Substitutions in a nanobody designed against C-factor

The nanobody covered a surface of C-factor, a protein from Euteleosteomorpha, formed by one face of a helix and the loops beside it. This surface mixed charged side chains with aliphatic and aromatic ones, and all three complementarity-determining regions (CDRs) of the binder reached it. Structures and outcomes alike were computed, and none was confirmed by experiment.

Target sequence: MEVYETNVAGPFLLAKMFLPLLKKAADGNSEKHKGNTMSCRRAAIINISTLISSMEKCSETFHVAPMYAYRTSKAALNMLTCCLAEDFKTHNILVTAIHPGWVRTELGGTEAPLTTRDSVLSMVSVMSFLGNKDSGMLLDRQGNTIPW

Starting nanobody sequence: QVQLVETGGGLVQPGGSLRLSCTASGFPLRPYDMNWVRQAPGKGLEWLSGIIGYGESIYYADSVKGRFTISRDNAKNTLYLQMNSLQPDDTAVYFCAKGDGDYYPFPDLDGLGIWGQGTQVTVSS

A model of the two together, with the target as the first chain:
Amino acid sequence: MEVYETNVAGPFLLAKMFLPLLKKAADGNSEKHKGNTMSCRRAAIINISTLISSMEKCSETFHVAPMYAYRTSKAALNMLTCCLAEDFKTHNILVTAIHPGWVRTELGGTEAPLTTRDSVLSMVSVMSFLGNKDSGMLLDRQGNTIPW
Amino acid sequence: QVQLVETGGGLVQPGGSLRLSCTASGFPLRPYDMNWVRQAPGKGLEWLSGIIGYGESIYYADSVKGRFTISRDNAKNTLYLQMNSLQPDDTAVYFCAKGDGDYYPFPDLDGLGIWGQGTQVTVSS
């Protein structure tokens, strides 16, 4: 089946299915978190996206990884992330996308500089610092914003 | 203002050791991939070693593997290069450099954004 089902339809369906639980978590954690604060400890959706989905960076990245279907599906995921962030904002649910880096996997290959462990450690570190300003954004594994 | 400053260079005899330091100002080291690079007299830049930011992986060029050790102290915002068993062909200016984003694959110097001024290491009797 198509990469769009995995990268767009799947994440959207999961967000819809878990929304009642996310609301419950956001409300149940409100005593530990003041007002309208968002964090991964309160309630969050973290979508796994990619640097090469950035339209602004397309000319920099195209010749290294042209991957039309992957790029376009992840750009759609970025739009979904923005939409969900706006839709879930009133529930204090953080919604962001993170680029995991170039990781040694079947997709990334053996030449990739990151192990899966390095990528996970990096993403967990970034997730520990996420707040309201990061909702609706695409971030790299260092916590910097990747442009659309 | 962001800045990297290398210290610890100097003159050392063959077989000796030196420890280089690289202190960052204006940004924390912890999130970023950090690198050591050198330039020997009359030669191009040679990547030596890198350390992944929030991850744990460390990489070395074959030319220094087993002799050089990269490390960092995030509390002091300082990167280190311990250099052992130094030989005359290790004579060079040594630079630290910050990786910019998710640069493609080491030893690709094009992905290095902020560089220090360098520190001279001279190995001679």
């Amino acid at each position: 089946m198509e990469v769009y089902e995995t990268n767009v339809a799947g994440p959207f369906l999961l967000a819809k299915m878990f929304l009642p639980l996310l609301k419950k978590a956001a409300d149940g954690n409100s005593e530990k978190h003041k007002g309208n604060t968002m964090s991964c400890r309160r309630a969050a959706i973290i979508n796994i996206s990619t640097l090469i989905s950035s339209m602004e960076k397309c000319s920099e990245t195209f010749h290294v990884a042209p991957m039309y279907a992957y790029r376009t599906s992840k750009a759609a995921l970025n739009m979904l992330t923005c939409c969900l962030a706006e839709d879930f904002k009133t529930h204090n649910i953080l919604v962001t996308a993170i680029h995991p880096g170039w990781v040694r996997t079947e997709l990334g290959g053996t030449e990739a500089p990151l192990t899966t462990r390095d990528s996970v450690l990096s993403m967990v570190s970034v997730m520990s610092f996420l707040g309201n300003k990061d909702s609706g954004m695409l971030l790299d594994r260092q916590g910097n914003t990747i442009p659309w | 203002q962001v800045q990297l400053v290398e210290t610890g260079g100097g003159l050392v005899q063959p077989g000796g050791s030196l420890r280089l330091s690289c202190t960052a100002s204006g940004f924390p080291l912890r999130p970023y991939d950090m690198n050591w690079v050198r330039q020997a007299p009359g030669k191009g830049l040679e990547w030596l070693s890198g350390i992944i930011g929030y991850g744990e992986s460390i990489y070395y060029a074959d030319s220094v593997k087993g002799r050089f050790t990269i490390s960092r102290d995030n509390a002091k915002n300082t990167l280190y290069l311990q250099m052992n068993s130094l030989q005359p062909d290790d004579t060079a200016v040594y630079f630290c450099a910050k990786g910019d984003g998710d640069y493609y694959p080491f030893p690709d110097l094009d992905g290095l954004g902020i560089w220090g001024q360098g520190t001279q290491v001279t190995v001679s009797s």

Residues were numbered sequentially along each chain, without an antibody numbering scheme. In the starting model, CDR1 lay against the target loop carrying Arg141, Gln142 and Asn144, CDR2 followed the target helix from Arg117 to Val126, and CDR3 reached target Gly101 and Trp102. A script chose the substitutions. Each variant was built on and compared with the baseline, meaning the best design up to that point.

(1) The first variant had glycine in place of Glu56, a CDR2 residue that rested against target Arg117 and Leu121, formed a salt bridge with Arg117 and made a backbone hydrogen bond to the like-charged Asp118. Predicted binding was much weaker, and the starting design remained the baseline. The variant could not be placed reliably on the target. Losing the ion pair and packing, together with a more flexible backbone, probably outweighed any relief of repulsion from Asp118.

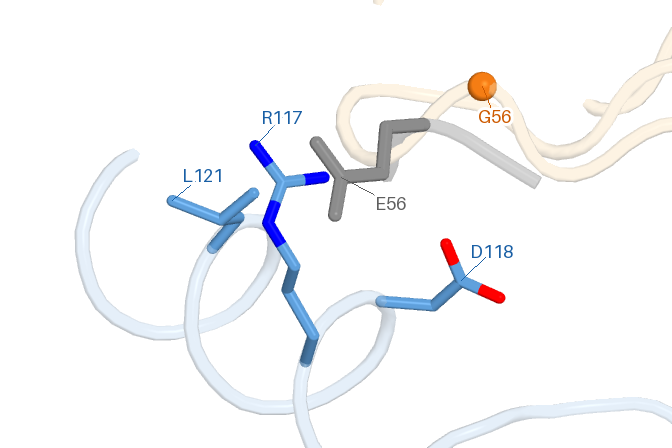
Glycine in place of binder Glu56, with the old side chain in gray, the new residue in orange and target Arg117, Asp118 and Leu121 in blue. In every panel, a dashed line is a polar contact in that particular model; the text goes by what most predictions agree on, which may be fewer bonds.

(2) Serine was introduced in place of Pro31, which lay against target Gln142 from CDR1. Predicted affinity decreased sharply, and proline was retained. No dependable binding geometry emerged. The proline ring may have both supplied a contact surface and restrained the loop in a way that serine could not.

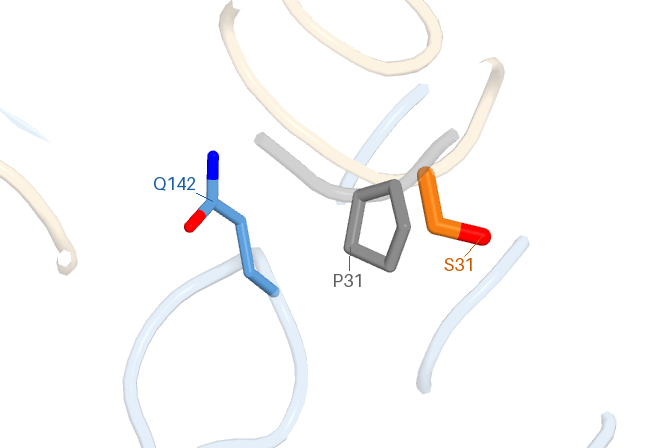
Serine in place of binder Pro31, beside target Gln142.

(3) This variant carried serine in place of Asp33, the CDR1 residue that formed a salt bridge with target Arg141. The substitution was predicted to impair binding severely and was not kept. The arrangement of the complex became uncertain, plausibly because a short, neutral hydroxyl side chain could not stand in for a carboxylate opposite arginine.

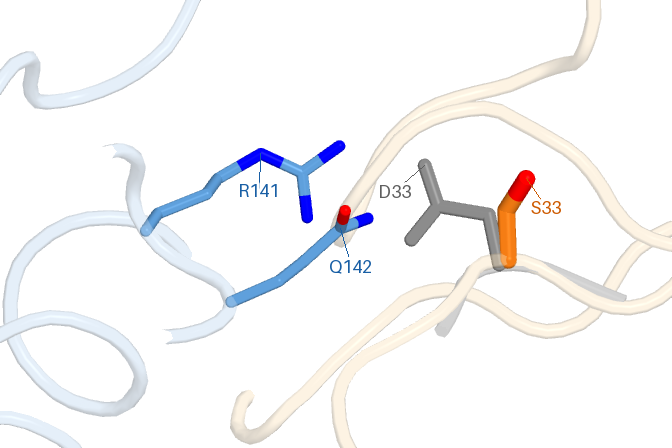
Serine in place of binder Asp33, laid onto the baseline pose, with target Arg141 and Gln142.

(4) CDR3 received glutamate in place of Asp100 and phenylalanine in place of Tyr103. Neither original residue had a persistent contact with the target. The modelled interface improved, and both substitutions entered the baseline. Glu100 still had no regular partner, whereas Phe103 settled against target Leu51, Ile52 and Val64. Removing the hydroxyl may have suited the ring to this nonpolar patch, although the contributions of the two substitutions were not separated.

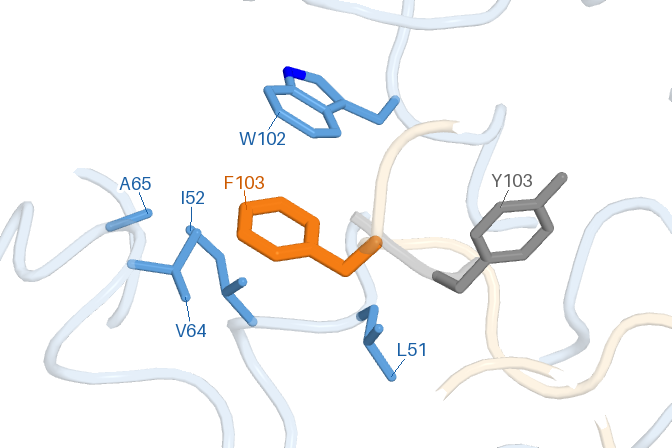
Phenylalanine in place of binder Tyr103, with target Leu51, Ile52, Val64, Ala65 and Trp102.

(5) Lysine in place of Asp33 and lysine in place of Tyr54 were combined with tryptophan in place of Tyr59. In the baseline, Asp33 paired with target Arg141, Tyr54 lay against target Ser122, Ser125 and Gln142, and Tyr59 hydrogen-bonded to target Arg104 and the backbone of Pro113. Predicted binding was far weaker, so the baseline stood. The new contacts could not be assigned with confidence. Repulsion between Lys33 and the target arginine was a plausible cause, but so was the loss of the Tyr54 ring or the Tyr59 hydroxyl.

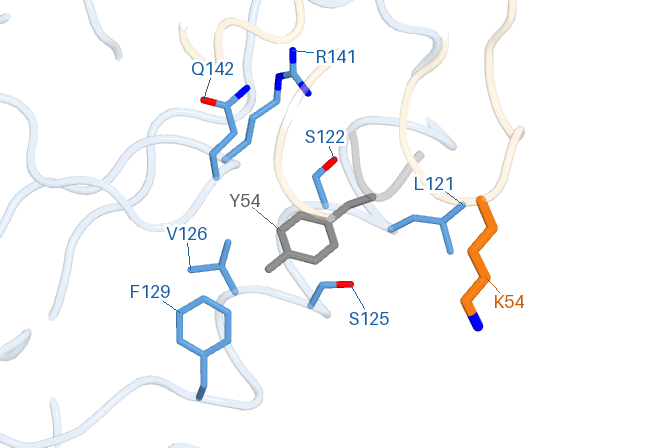
Lysine in place of binder Tyr54, superimposed on the baseline pose, with target residues including Ser122, Ser125, Val126 and Gln142.

(6) Glycine in place of Glu56 was paired with tyrosine in place of Phe103. The glutamate had engaged target Arg117, Asp118 and Leu121, and the phenylalanine had touched target Leu51, Ile52 and Val64. The modelled interface deteriorated greatly, and neither substitution was adopted. No well-defined complex was obtained. Because glycine at position 56 had been damaging alone in variant 1, the result said little about the restored tyrosine.

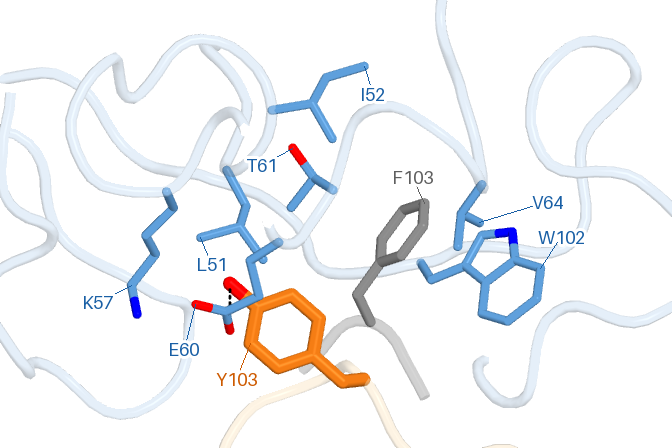
Tyrosine in place of binder Phe103, with target residues including Leu51, Ile52, Glu60, Thr61 and Val64.

(7) Glycine in place of Glu56 was then examined with Phe103 retained, again removing the side chain that paired with target Arg117 and leaned on Leu121. A large decrease in predicted affinity followed, leaving the baseline unchanged. The binder again lacked a reliable pose, which suggested that the CDR3 substitutions of variant 4 could not offset this loss at the target helix.

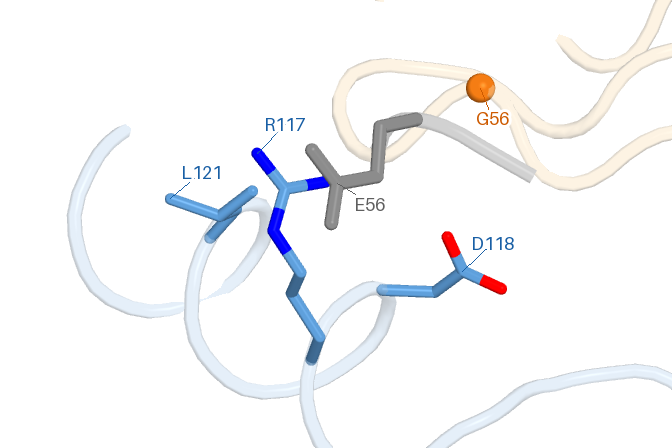
Glycine in place of binder Glu56, near target Arg117, Asp118 and Leu121.

(8) This variant had phenylalanine in place of Gly101 and arginine in place of both Pro105 and Pro107. Of these CDR3 residues, only Pro105 had reached the target, grazing Trp102 and Glu111. Predicted binding was stronger, and all three substitutions were carried forward. Arg105 lay against target Trp102 and formed a salt bridge with Glu111, while Phe101 only brushed target Arg141 and Arg107 made no lasting contact. A long cationic side chain suited the neighboring indole and carboxylate, making Arg105 a plausible contributor, though its effect was not isolated here.

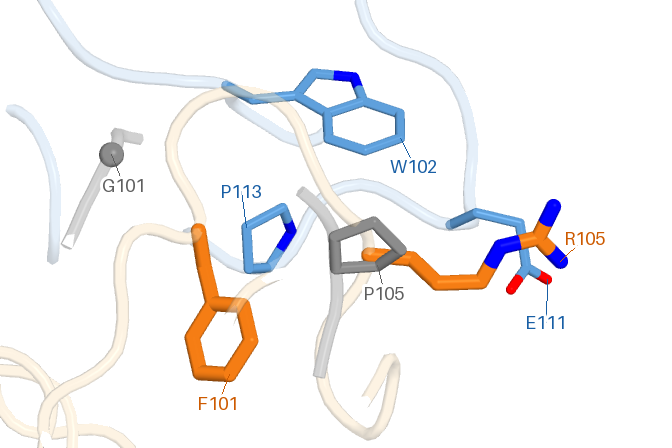
Arginine in place of binder Pro105 and phenylalanine in place of binder Gly101, with target Trp102, Glu111 and Pro113.

(9) Serine in place of Asp33 was repeated on the new baseline, where the aspartate still paired with target Arg141. Predicted affinity decreased steeply, and aspartate stayed. As in variant 3, the binder had no trustworthy placement, consistent with a continued need for this salt bridge after the changes to CDR3.

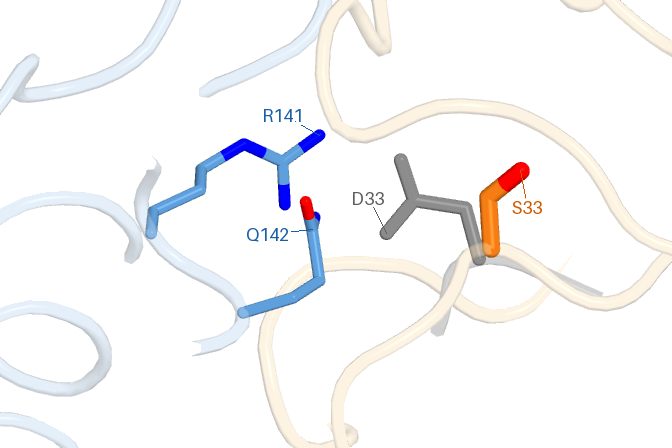
Serine in place of binder Asp33, overlaid on the baseline pose beside target Arg141 and Gln142.

(10) Glycine in place of Glu56, serine in place of Phe101 and tyrosine in place of Phe103 were introduced together. Glu56 had held its contacts with target Arg117, Asp118 and Leu121, Phe101 had lightly touched target Arg141, and Phe103 had by now come to rest on target Thr61 and Val64. The combination was predicted to impair binding and was set aside. Unlike the earlier Gly56 variants, it kept a defined pose. Gly56 skimmed target Asp118, Ser101 had no stable partner, and Tyr103 met target Leu51 and Thr61 and hydrogen-bonded to Glu60. Binder Pro31 and Ile52 gained contacts, but Tyr54 parted from target Val126 and Gln142. Losses along the helix probably outweighed the gains, although the remodelled CDR3 may have cushioned them.

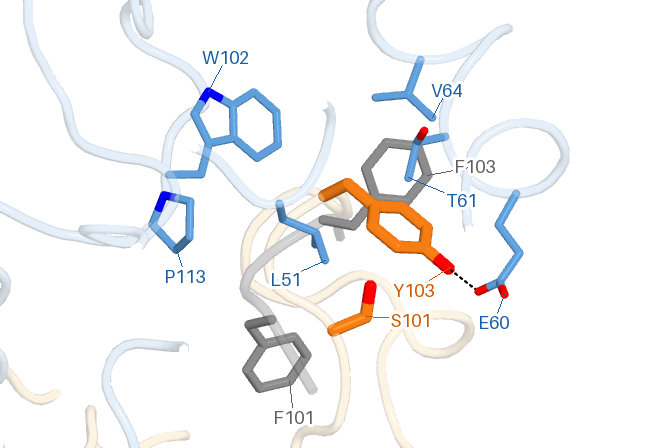
Tyrosine in place of binder Phe103 and serine in place of binder Phe101, with target residues including Leu51, Glu60, Thr61 and Val64.

(11) Leucine in place of Tyr54 accompanied asparagine in place of Phe103. The tyrosine had covered target Ser122, Ser125, Val126, Phe129 and Gln142, and the phenylalanine had contacted target Thr61 and Val64. The modelled interface deteriorated severely, and both aromatic residues were retained. The pose was too uncertain for contacts to be read. Each substitution exchanged a broad ring for a smaller side chain, so reduced packing at either site could have been responsible.

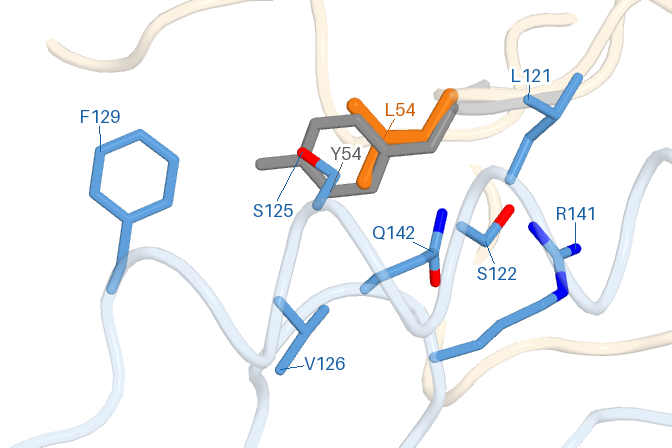
Leucine in place of binder Tyr54, with target residues including Ser122, Ser125, Val126, Phe129 and Gln142.

(12) Proline was introduced in place of Gly99, a CDR3 residue without a consistent target contact. Predicted affinity increased, and this variant became the baseline. Pro99 did not engage the target either, but contacts shifted elsewhere. Binder Ile52 met target Leu114, Phe101 reached target Glu60, and Asp102 gained a backbone hydrogen bond to target His99, while Tyr59 lost its bond to the backbone of target Pro113. Proline restricts backbone rotation and may have acted indirectly, by holding CDR3 in a shape that fitted the site.

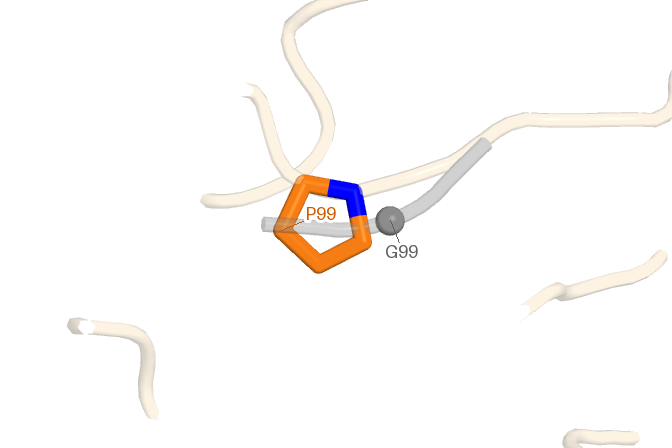
Proline in place of binder Gly99, with no target residue near enough to be drawn.

(13) This variant carried glutamate in place of Asp102 and tyrosine in place of Phe106. Asp102 had lain against target His99 and Arg141, with a backbone hydrogen bond to the former and a salt bridge to the latter. Phe106 had rested on target Pro113 and shared a main-chain hydrogen bond with Glu111. Predicted binding was weaker, and the baseline was kept. Glu102 preserved the salt bridge but exchanged His99 for target Asp140, and Tyr106 preserved the main-chain bond but left Pro113. Binder Ile52 also lost target Leu114, although Tyr59 regained its bond to Pro113. The slightly larger side chains may have disturbed a close fit, with neither clearly responsible.

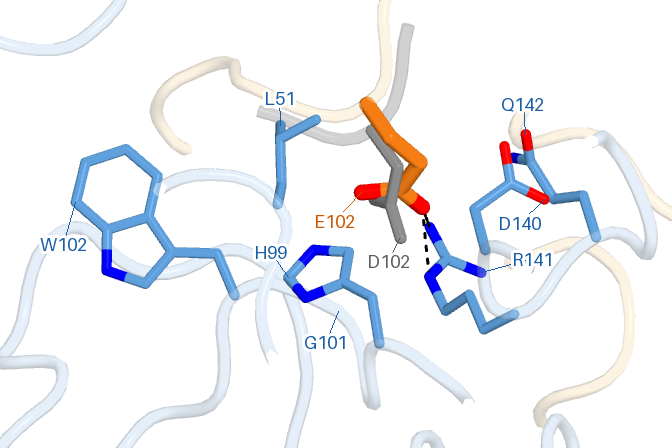
Glutamate in place of binder Asp102, with target residues including His99, Trp102, Asp140 and Arg141.

(14) The substitutions were histidine in place of Ser57, asparagine in place of Asp102 and threonine in place of Phe103. Ser57 had hydrogen-bonded to target Asp118, Asp102 had engaged target His99 and Arg141, and Phe103 had sat among target Leu51, Ile52, Thr61, Val64 and Trp102. Together they were predicted to impair binding greatly, and none was kept. The model gave no reliable arrangement of the chains. Crowding at position 57, loss of charge at 102 and loss of the ring at 103 were all possible causes.

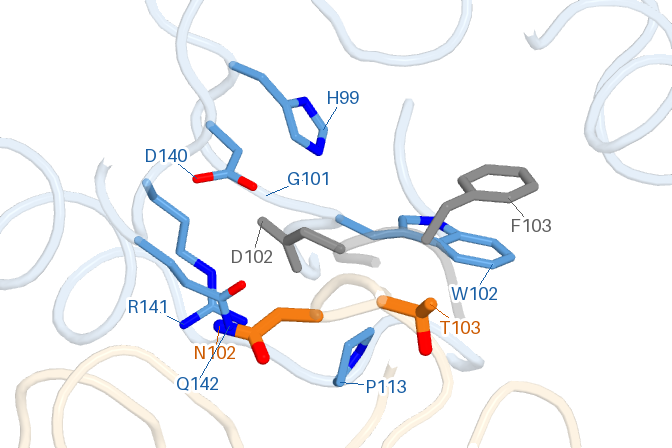
Threonine in place of binder Phe103 and asparagine in place of binder Asp102, laid onto the baseline pose, with target residues including His99, Trp102 and Arg141.

(15) Methionine was tested in place of Arg105, which lay against target Trp102 and Glu111 and formed a salt bridge with the latter. Predicted affinity decreased sharply, so arginine remained. Met105 touched the same residues but could not form the ion pair. Elsewhere, binder Tyr54, Phe101 and Phe103 lost contact with target Gln142, Glu60 and Ile52, respectively, while binder Asp33 and Tyr59 gained hydrogen bonds. Since local packing survived, this single substitution pointed to charge pairing as an important part of the arginine's contribution.

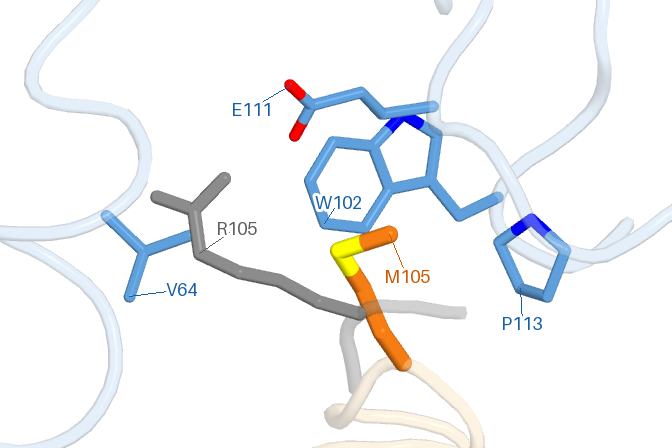
Methionine in place of binder Arg105, with target Val64, Trp102, Glu111 and Pro113.

(16) Leucine in place of Pro31 was combined with lysine in place of Arg105 and glycine in place of Phe106. Pro31 had touched target Gln142, Arg105 had engaged target Trp102 and Glu111, and Phe106 had contacted target Glu111 and Pro113. Predicted binding was much weaker, and the baseline was unchanged. The binder's position on the target was unresolved. Lysine conserved the positive charge, so the loss may have reflected the missing guanidinium group, an altered CDR1, or reduced packing and added flexibility at position 106.

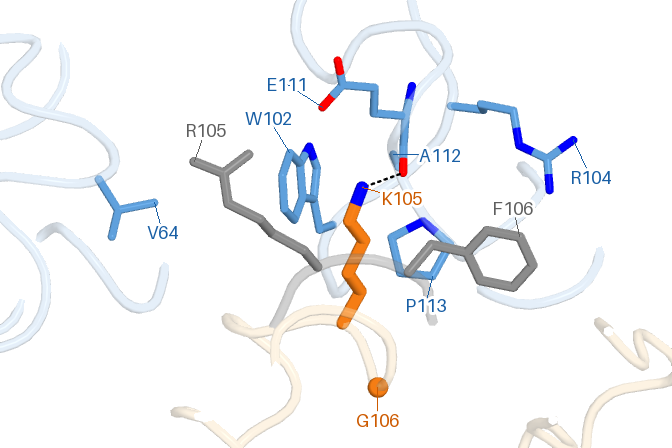
Lysine in place of binder Arg105 and glycine in place of binder Phe106, with target residues including Trp102, Glu111 and Pro113.

The best design overall was variant 12, whose predicted binding was far stronger than that of the starting nanobody and whose interface was modelled with confidence. It differed from the start only in CDR3, where it carried Pro99, Glu100, Phe101, Phe103, Arg105 and Arg107.

Final nanobody sequence: QVQLVETGGGLVQPGGSLRLSCTASGFPLRPYDMNWVRQAPGKGLEWLSGIIGYGESIYYADSVKGRFTISRDNAKNTLYLQMNSLQPDDTAVYFCAKPEFDFYRFRDLDGLGIWGQGTQVTVSS

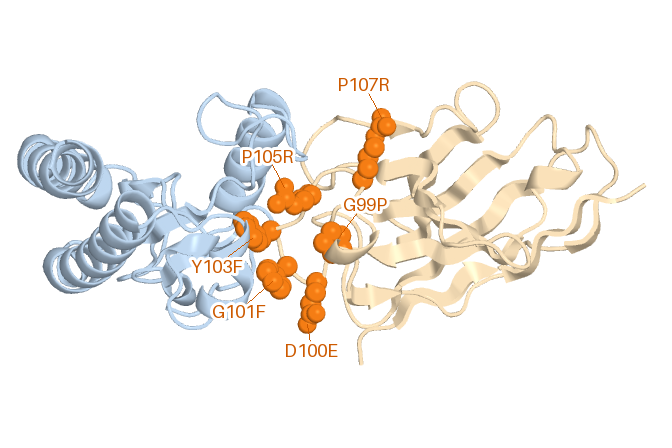
The final complex, with the target in pale blue, the binder in pale orange and the side chains that differ from the start as orange spheres.

Taken together, the predictions favored a binder that matched the target's charges, with aspartates at positions 33 and 102 facing target Arg141, glutamate at 56 facing target Arg117, and arginine at 105 beside target Glu111 and Trp102. Single substitutions supported the choices at 33, 56 and 105, as well as proline at 31 and 99, where loop restraint was the likely benefit. Less direct evidence, from combined substitutions, favored tyrosine at 54 against the target helix, phenylalanine at 103 on the nonpolar patch around target Leu51 and Val64, and phenylalanine at 106 on target Pro113. Binder Ser57 and Tyr59 supplied hydrogen bonds to target Asp118 and Arg104, respectively, whereas Glu100 and Arg107 had no demonstrated role. The predictions disfavored neutralizing the paired charges, trading the interface rings for smaller side chains, and enlarging residues 102 and 106 together.